Designing a minibinder against a bacterial response regulatory domain-containing protein

Target sequence: MKEKILVVDDEEGIRFSFAELLKSEGYSVATADSLKNCRSIVDQENFDLIILDVGLGSENSIEAMDELKNRQPHCGIVVITGNPRVQGLVNARNRGAIDYLVKPVHRASLLYNVKKSLASQAKINQMR

Starting binder: SELEILKKILKALEKSFDIALKVYKEMEKEGLAEDSEVEKLLAKIMVSLNQSINDVKFKIDEAEQ

Here is the predicted structure of the unmutated complex.
């Protein structure tokens, strides 16, 4: 069984680059260019991990995290940002994000963090 | 043991994160948190601590397998 990952980022280069790398490692990968697109995909498929960009237009990323966890309670969320802020980090942690990553995320770092995050979420799911 | 040392490291990192958060809350009360060089430094420190915490947790999980 292959873990399924959703990459949510409005930057096409990041979506393509992350998806290509993760697929080459054997993951099943979908992409979304907006929170609206993300919601539509999540309604149709279950995911093991969502990589969520916090710079997605005008929508509140915090509300999106709560909604996604409600829809898919066994799915982990990793937050990614190009502009790290203390409040953003604290909010992500309080809403149950597995990790908070700062762009640019290099290829080796992405693979390490995805493996780590999937393992962490799997352990959480076993305790339920 | 290696596992015992990792758990001590985790405790130290979590305490450091909590101290940094307390400093941030004091900055907020004084109106100093808004888009400042000090807030940027604190964000870098806290992001690094958070990453280290998660790395150590992963190492602990591996050691307990």
């Amino acid at each position: 069984m292959k873990e399924k990952i959703l990459v949510v980022d409005d930057e096409e280069g990041i979506r393509f680059s992350f998806a290509e790398l993760l697929k080459s490692e054997g993951y099943s990968v979908a992409t979304a260019d907006s929170l609206k697109n993300c919601r539509s995909i999540v309604d149709q498929e279950n995911f093991d991990l969502i990589i969520l960009d916090v710079g997605l237009g005008s929508e509140n990323s915090i509300e999106a995290m709560d909604e996604l966890k409600n829809r898919q309670p066994h799915c982990g969320i990793v937050v990614i940002t190009g502009n790290p802020r203390v409040q953003g980090l604290v909010n992500a942690r309080n809403r149950g994000a597995i990790d908070y990553l700062v762009k640019p995320v290099h290829r080796a770092s992405l693979l390490y963090n995805v493996k780590k995050s999937l393992a962490s979420q799997a352990k959480i799911n076993q305790m339920r | 043991s290696e596992l015992e040392i990792l758990k001590k490291i985790l405790k130290a990192l979590e305490k450091s994160f909590d101290i940094a958060l307390k400093v941030y809350k004091e900055m907020e009360k004084e109106g100093l948190a808004e888009d400042s060089e000090v807030e940027k430094l604190l964000a870098k420190i806290m992001v690094s601590l958070n990453q280290s915490i998660n790395d150590v947790k992963f190492k602990i999980d591996e050691a307990e397998q």

Every structure and binding outcome here is predicted by computation, not measured.

With the starting binder as the baseline, might Phe17Trp, in its first helix, be expected to bind more poorly? Prediction: no, binding should be similar. Phenylalanine rests against the target's Leu89 and Arg93. The larger tryptophan also reaches Val90, but without a clear benefit, so the baseline stands.

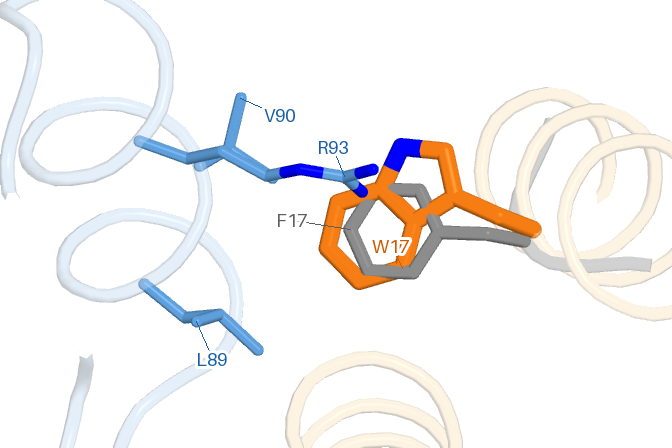
Phe17Trp beside target Leu89, Val90 and Arg93, with the old side chain gray, the new one orange and target residues blue. Each close-up shows one of several predicted models, with close polar atoms joined by dashes; a bond that most other predictions lack is treated as absent in the text.

What is the verdict on Val47Tyr, in the second helix: tighter, looser or the same predicted binding? Prediction: looser. Valine touches the target's Tyr100 and Val102. Tyrosine keeps these, adds Thr81, Pro84, Arg85 and Leu89, and hydrogen bonds to Tyr100 and the Arg85 backbone. The richer contacts do not explain the setback, and valine stays.

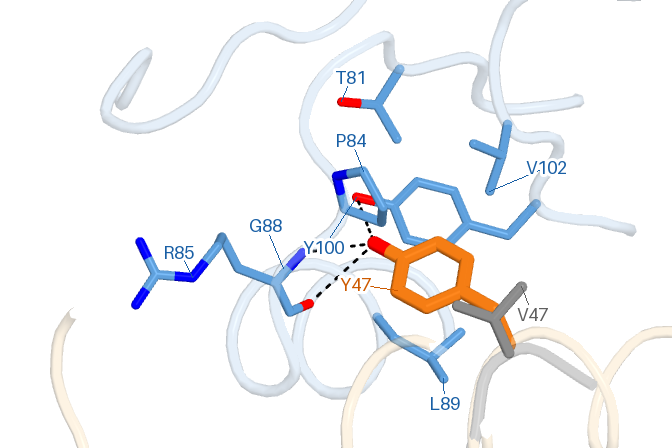
Val47Tyr with target Pro84, Arg85, Tyr100 and Val102.

Which word fits the expected binding of Asp61Asn, stronger or weaker? Prediction: neither; about equal. This position near the binder's C-terminus loses its salt bridge to the target's Lys123 but still touches it, while the binder's Phe58 picks up target Ala119. The charge pair appears dispensable.

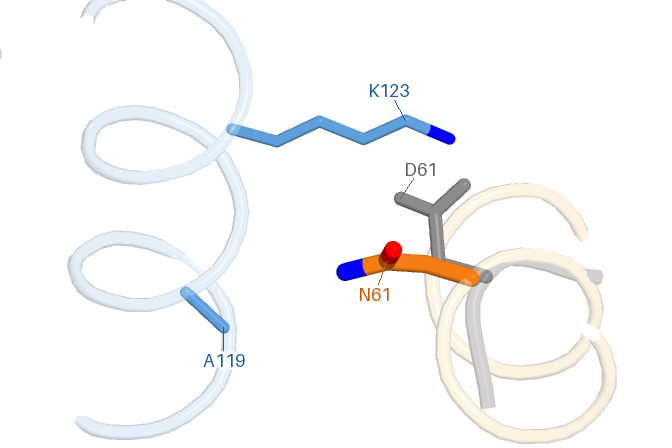
Asp61Asn near target Ala119 and Lys123.

Where does a candidate with Met46Val, Asn50Thr and Asn54Glu belong: predicted stronger binder, weaker binder or no change? Prediction: a much weaker binder. In the middle of the second helix, residue 46 trades the target's Val86 for Leu89. Threonine touches target Tyr100 but gives up Leu89 and the hydrogen bond to Arg93. Glutamate loses the hydrogen bonds to the target's Ile98 backbone and Asp99, whose negative charge may repel it. No single edit can be blamed.

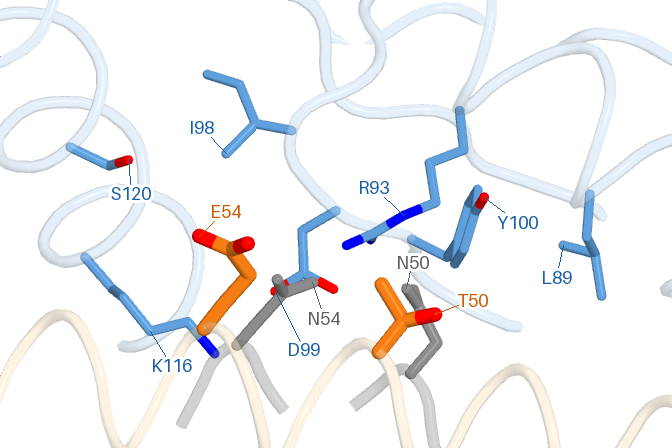
Asn50Thr and Asn54Glu with target Leu89, Arg93, Asp99 and Tyr100.

What does Phe58Tyr do to modelled affinity? Prediction: nothing meaningful. Either ring lies against the target's Tyr112 and Lys116, and the added hydroxyl finds no hydrogen bond partner there.

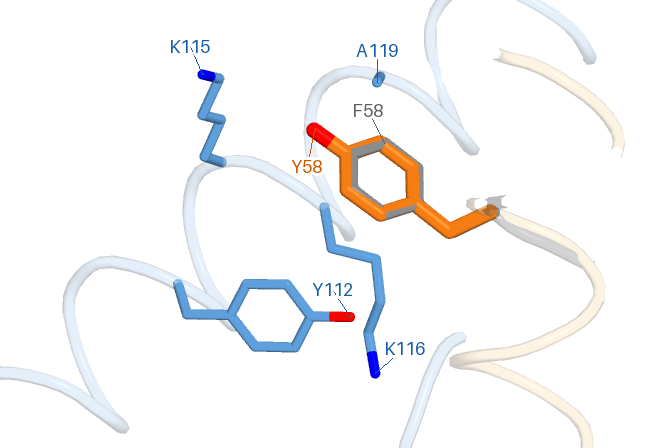
Phe58Tyr beside target Tyr112 and Lys116.

Might Tyr24Ser, Ala43Val and Phe58Glu together be expected to bind more poorly? Prediction: yes, poorer binding is expected. Serine, in the first helix, still touches the target's Val86. Valine spreads from target Arg85 to Pro84 and Val86, while glutamate keeps Lys116 but loses Tyr112. The binder's Glu39 also loses its Arg85 salt bridge and its hold on Val86. Crowding at position 43 or the removal of aromatic rings could be responsible.

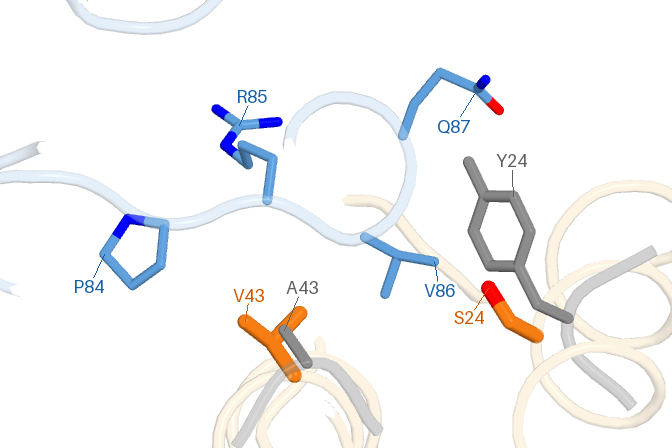
Ala43Val and Tyr24Ser around target Pro84, Arg85 and Val86.

How should we judge Asp55Glu: tighter, looser or the same in the model? Prediction: the same. The longer acid preserves the hydrogen bond to the target's Tyr112 and the salt bridge to Lys116, so either length seems to serve. The starting binder remains the baseline.

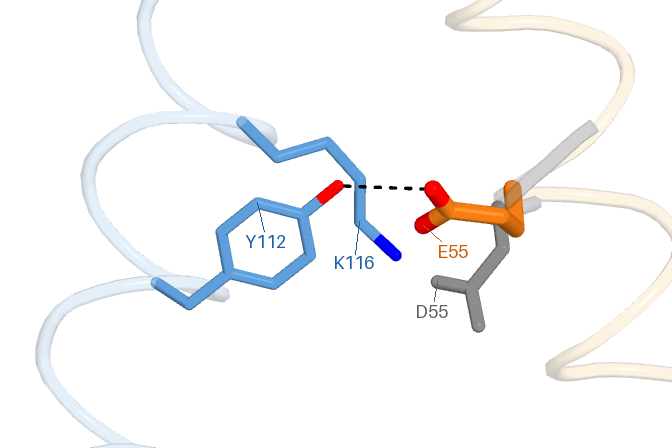
Asp55Glu with target Tyr112 and Lys116.

Is stronger or weaker the word for the predicted binding of Asn50Phe, Asp55Glu and Phe58Tyr combined? Prediction: stronger. Asparagine touched the target's Leu89 and hydrogen bonded to Arg93. Phenylalanine gives up that bond but lies against Leu89, Arg93, Asp99 and Tyr100. The binder's Glu55 keeps the aspartate's partners, and Tyr58 adds target Ala119. Those two edits were each neutral alone, which points to the new ring covering a partly nonpolar patch, though Asn50Phe is not tested by itself. This candidate becomes the baseline.

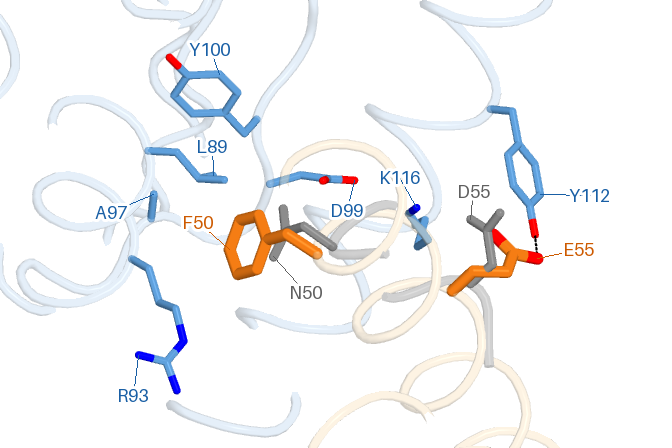
Asn50Phe and Asp55Glu with target Leu89, Arg93, Tyr100, Tyr112 and Lys116.

Which bin takes Phe50His, Gln51Met and Tyr58Trp: expected stronger binder, weaker binder or no change? Prediction: a far weaker binder. Histidine hydrogen bonds to the target's Arg93 and Asp99, but is smaller and more polar than phenylalanine. Methionine cannot make glutamine's hydrogen bond to the target's Tyr100 backbone, and tryptophan keeps Lys116 while losing Tyr112 and Ala119. Any of these may contribute, and the new hydrogen bonds evidently do not compensate.

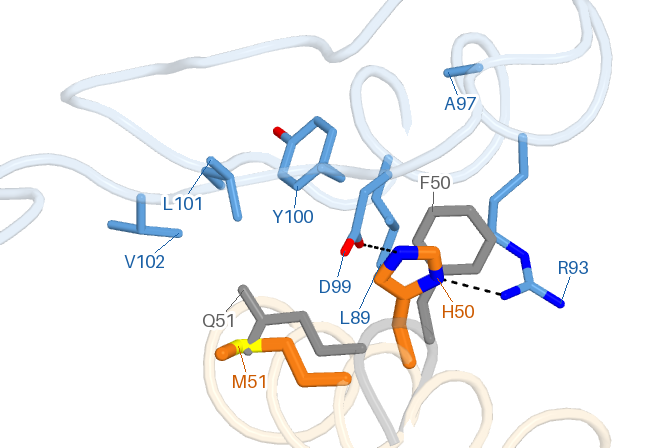
Phe50His and Gln51Met near target Arg93, Asp99 and Tyr100.

What happens to computed affinity with Phe17Ser, Leu42Met and Ala43Gln? Prediction: it falls sharply. Serine swaps the ring's contact with the target's Leu89 and Arg93 for a hydrogen bond to Arg93. Methionine only grazes target Val86, where leucine sat snugly. Glutamine bonds to the target's Pro84 backbone, but the binder's Glu39 loses Val86 and its Asp35 loses a salt bridge to Arg85. Reduced nonpolar contact is a plausible cause.

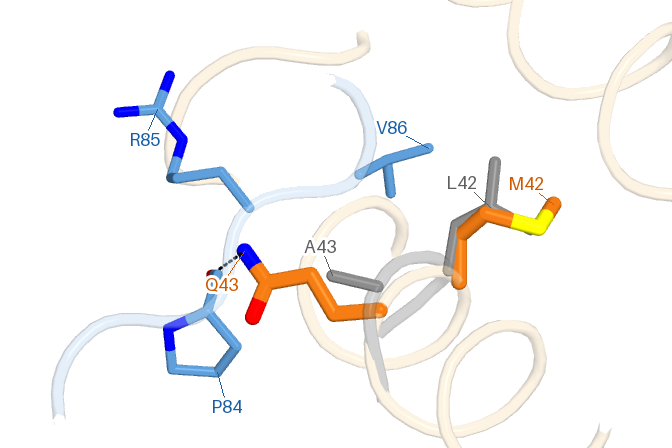
Ala43Gln and Leu42Met beside target Pro84, Arg85 and Val86.

Might Phe17Trp, made on the present baseline, be expected to bind more poorly? Prediction: no, it should bind better. Tryptophan again adds the target's Val90 to Leu89 and Arg93. This time the binder's Glu14 also forms a salt bridge with Arg93 and its Val47 regains target Val102, although its Lys57 comes near the like-charged Arg93. Why does a once neutral edit now help? Perhaps because Trp17 and Phe50 press on the same Leu89 and Arg93 patch and support each other. This is the new baseline.

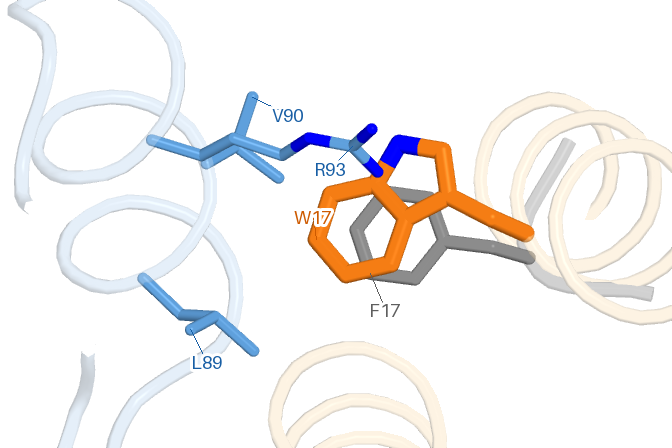
Phe17Trp against target Leu89, Val90 and Arg93.

Tighter, looser or the same: what is the modelled verdict on Asn54Ala? Prediction: the same. Alanine still touches the target's Asp99 but cannot hydrogen bond to it or to the Ile98 backbone, and the binder's Glu14 loses its salt bridge. Meanwhile the binder's Phe50 gains target Ala92 and Ala97, and its Val47 gains Pro84, which may offset the losses. Asparagine stays.

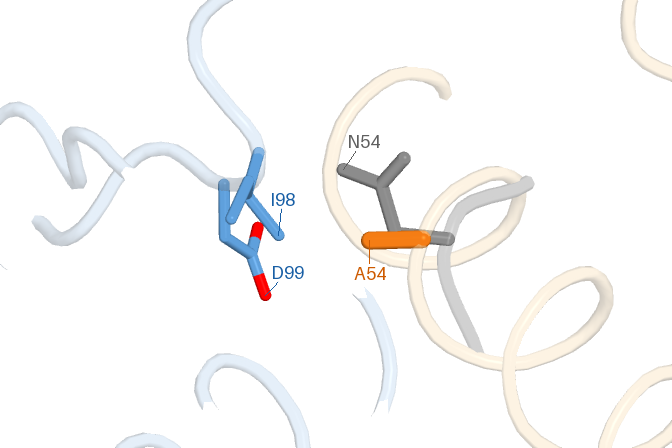
Asn54Ala beside target Ile98 and Asp99.

Would you expect stronger or weaker binding from Ala43Asn, Phe50Ala and Ile53Tyr? Prediction: much weaker. The model cannot place this candidate reliably, so its contacts are unknown. In the baseline, Ala43 meets the target's Arg85, Phe50 covers the Leu89 patch, and Ile53 just brushes Arg93. Removing the central ring is a natural suspect, but the two enlarged side chains could also interfere.

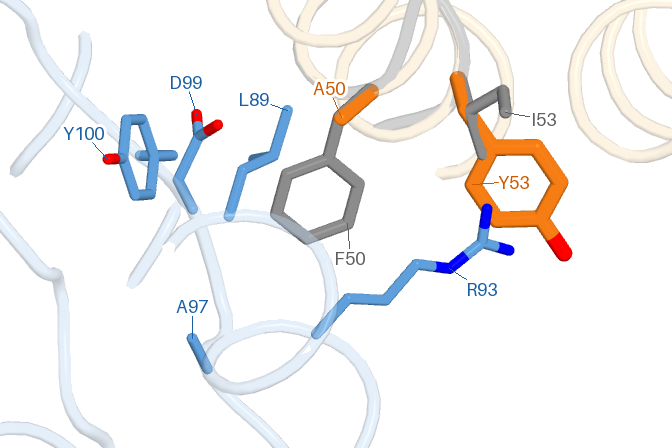
Phe50Ala and Ile53Tyr laid onto the baseline's pose, near target Leu89, Arg93 and Tyr100.

How does Asp61Asn sort on this baseline: predicted stronger binder, weaker binder or no change? Prediction: no change. Aspartate now hardly reaches the target's Lys123. Asparagine makes fuller contact, but this edge of the interface again seems to matter little.

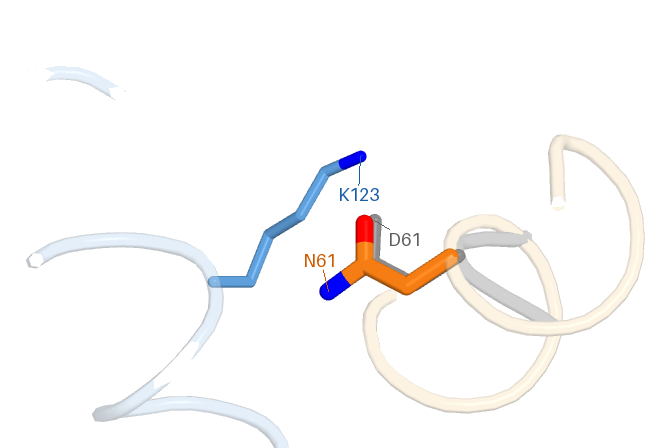
Asp61Asn next to target Lys123.

What do Leu41Ala, Asn54Ala and Asp61Asn do to expected affinity? Prediction: it holds steady. Neither residue at position 41 has lasting contact with the target. The other edits repeat their separate effects, dropping the hydrogen bonds to target Ile98 and Asp99 and settling against Lys123. The baseline is unchanged.

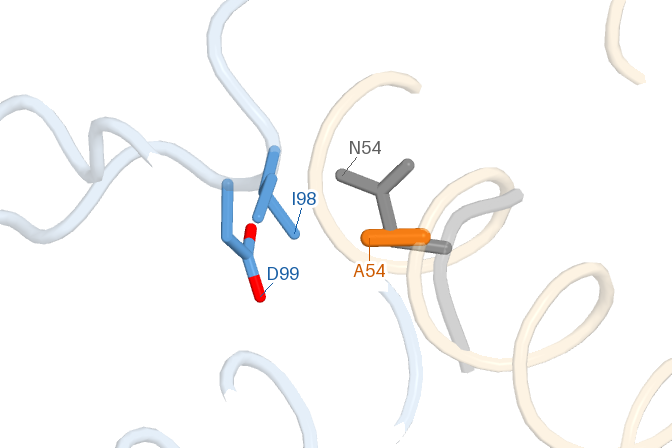
Asn54Ala with target Ile98 and Asp99.

Might Asp35Gly, in the loop between the binder's helices, be expected to bind more poorly? Prediction: no, binding should be similar. Both residues only skim the target's Arg85. The binder's Glu39 loses its salt bridge to that arginine, suggesting that this pair is not essential either.

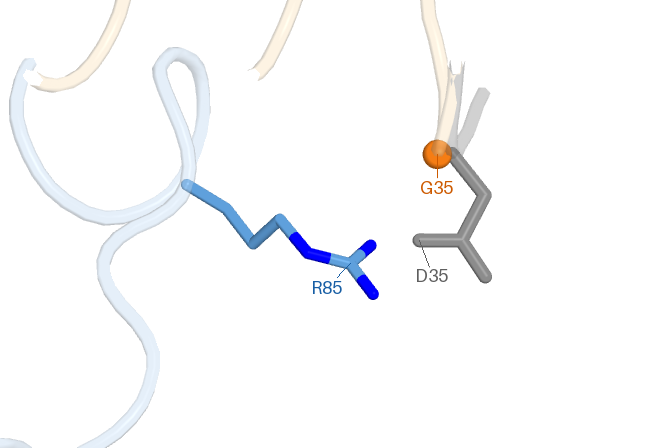
Asp35Gly near target Arg85.

What verdict does Leu49Ile earn: tighter, looser or the same computed binding? Prediction: the same. Although next to the binder's Phe50 in sequence, neither side chain keeps contact with the target, and the swap preserves size and hydrophobicity.

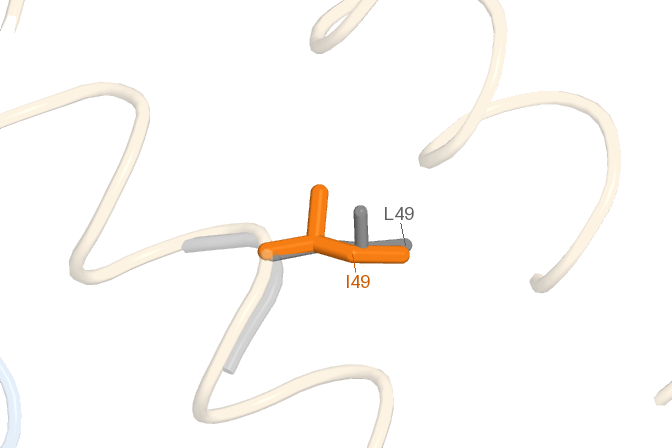
Leu49Ile, with no target residue close enough to be drawn.

Which describes the predicted binding of Asp35Ser, Leu42Val and Phe50Thr, stronger or weaker? Prediction: far weaker. Serine drifts clear of the target's Arg85, and valine still meets Val86. Threonine keeps only Leu89 from the patch that phenylalanine covered, and the binder's Trp17 loses Leu89. Since position 35 tolerated glycine, the missing ring is the likeliest cause, though the shorter residue 42 may share the blame.

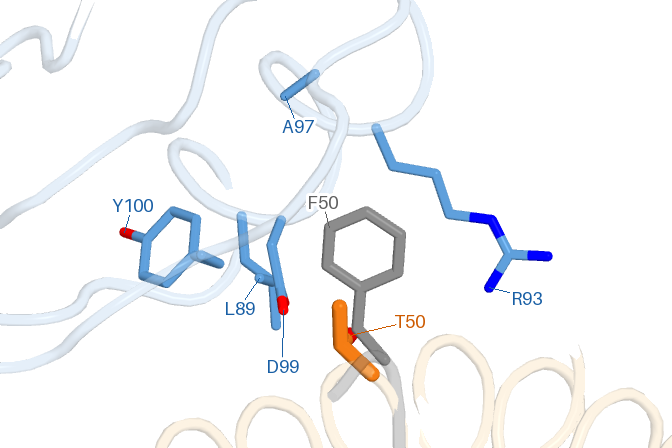
Phe50Thr with target Leu89, Arg93, Asp99 and Tyr100.

Into which bin go Glu39Asn, Asn54Gly and Asp61Glu: modelled stronger binder, weaker binder or no change? Prediction: a much weaker binder. Glutamate 39 lay against the target's Arg85 and Val86, pairing with the arginine and hydrogen bonding to the valine's backbone. Asparagine merely brushes Val86. Glycine gives up target Ile98 and Asp99, and residue 61 remains marginal. Alanine was tolerated at 54, so the lost Glu39 contacts, or glycine's tendency to loosen a helix, may explain more than the hydrogen bonds lost at 54.

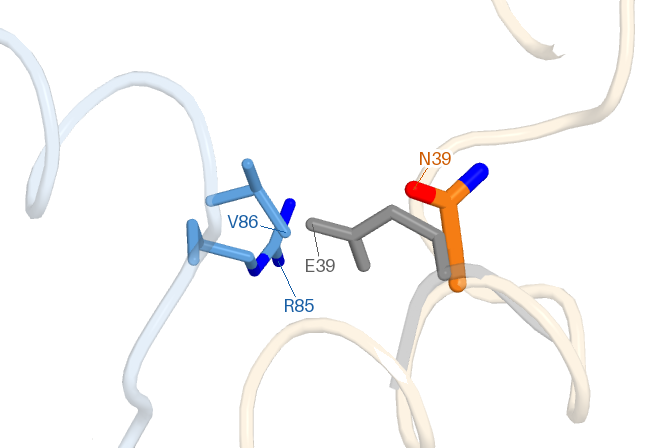
Glu39Asn beside target Arg85 and Val86.

The best design overall is the standing baseline, which carries Phe17Trp, Asn50Phe, Asp55Glu and Phe58Tyr. It has a confidently modelled interface and is predicted to bind better than the starting binder.

Final binder: SELEILKKILKALEKSWDIALKVYKEMEKEGLAEDSEVEKLLAKIMVSLFQSINEVKYKIDEAEQ

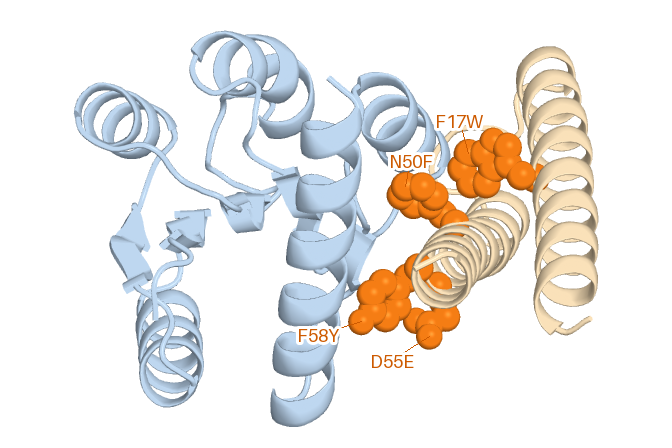
The final complex, with the target pale blue, the binder pale orange and side chains that differ from the start as orange spheres.

So what does this target want from a binder? The predictions favor large aromatic side chains over its Leu89 and Arg93: phenylalanine at binder position 50, extending to target Tyr100, and with it tryptophan at 17, extending to Val90. They favor keeping the binder's Tyr24, Leu42 and Met46 around target Val86, with Glu39 reaching that residue's backbone and Gln51 reaching the backbone of Tyr100, although these were changed only in combinations. Further along the second helix, either acid at 55 and phenylalanine or tyrosine at 58 suit the target's Tyr112 and Lys116.

Binder positions 35, 41, 49 and 61 show some freedom, and 54 accepts alanine. The predictions argue against tyrosine in place of the compact Val47 and, less directly, against enlarging Ala43, putting glutamate or glycine at 54, or trading the rings at 17 and 50 for smaller or polar residues. On this surface, extra hydrogen bonds or contacts alone do not ensure better predicted binding.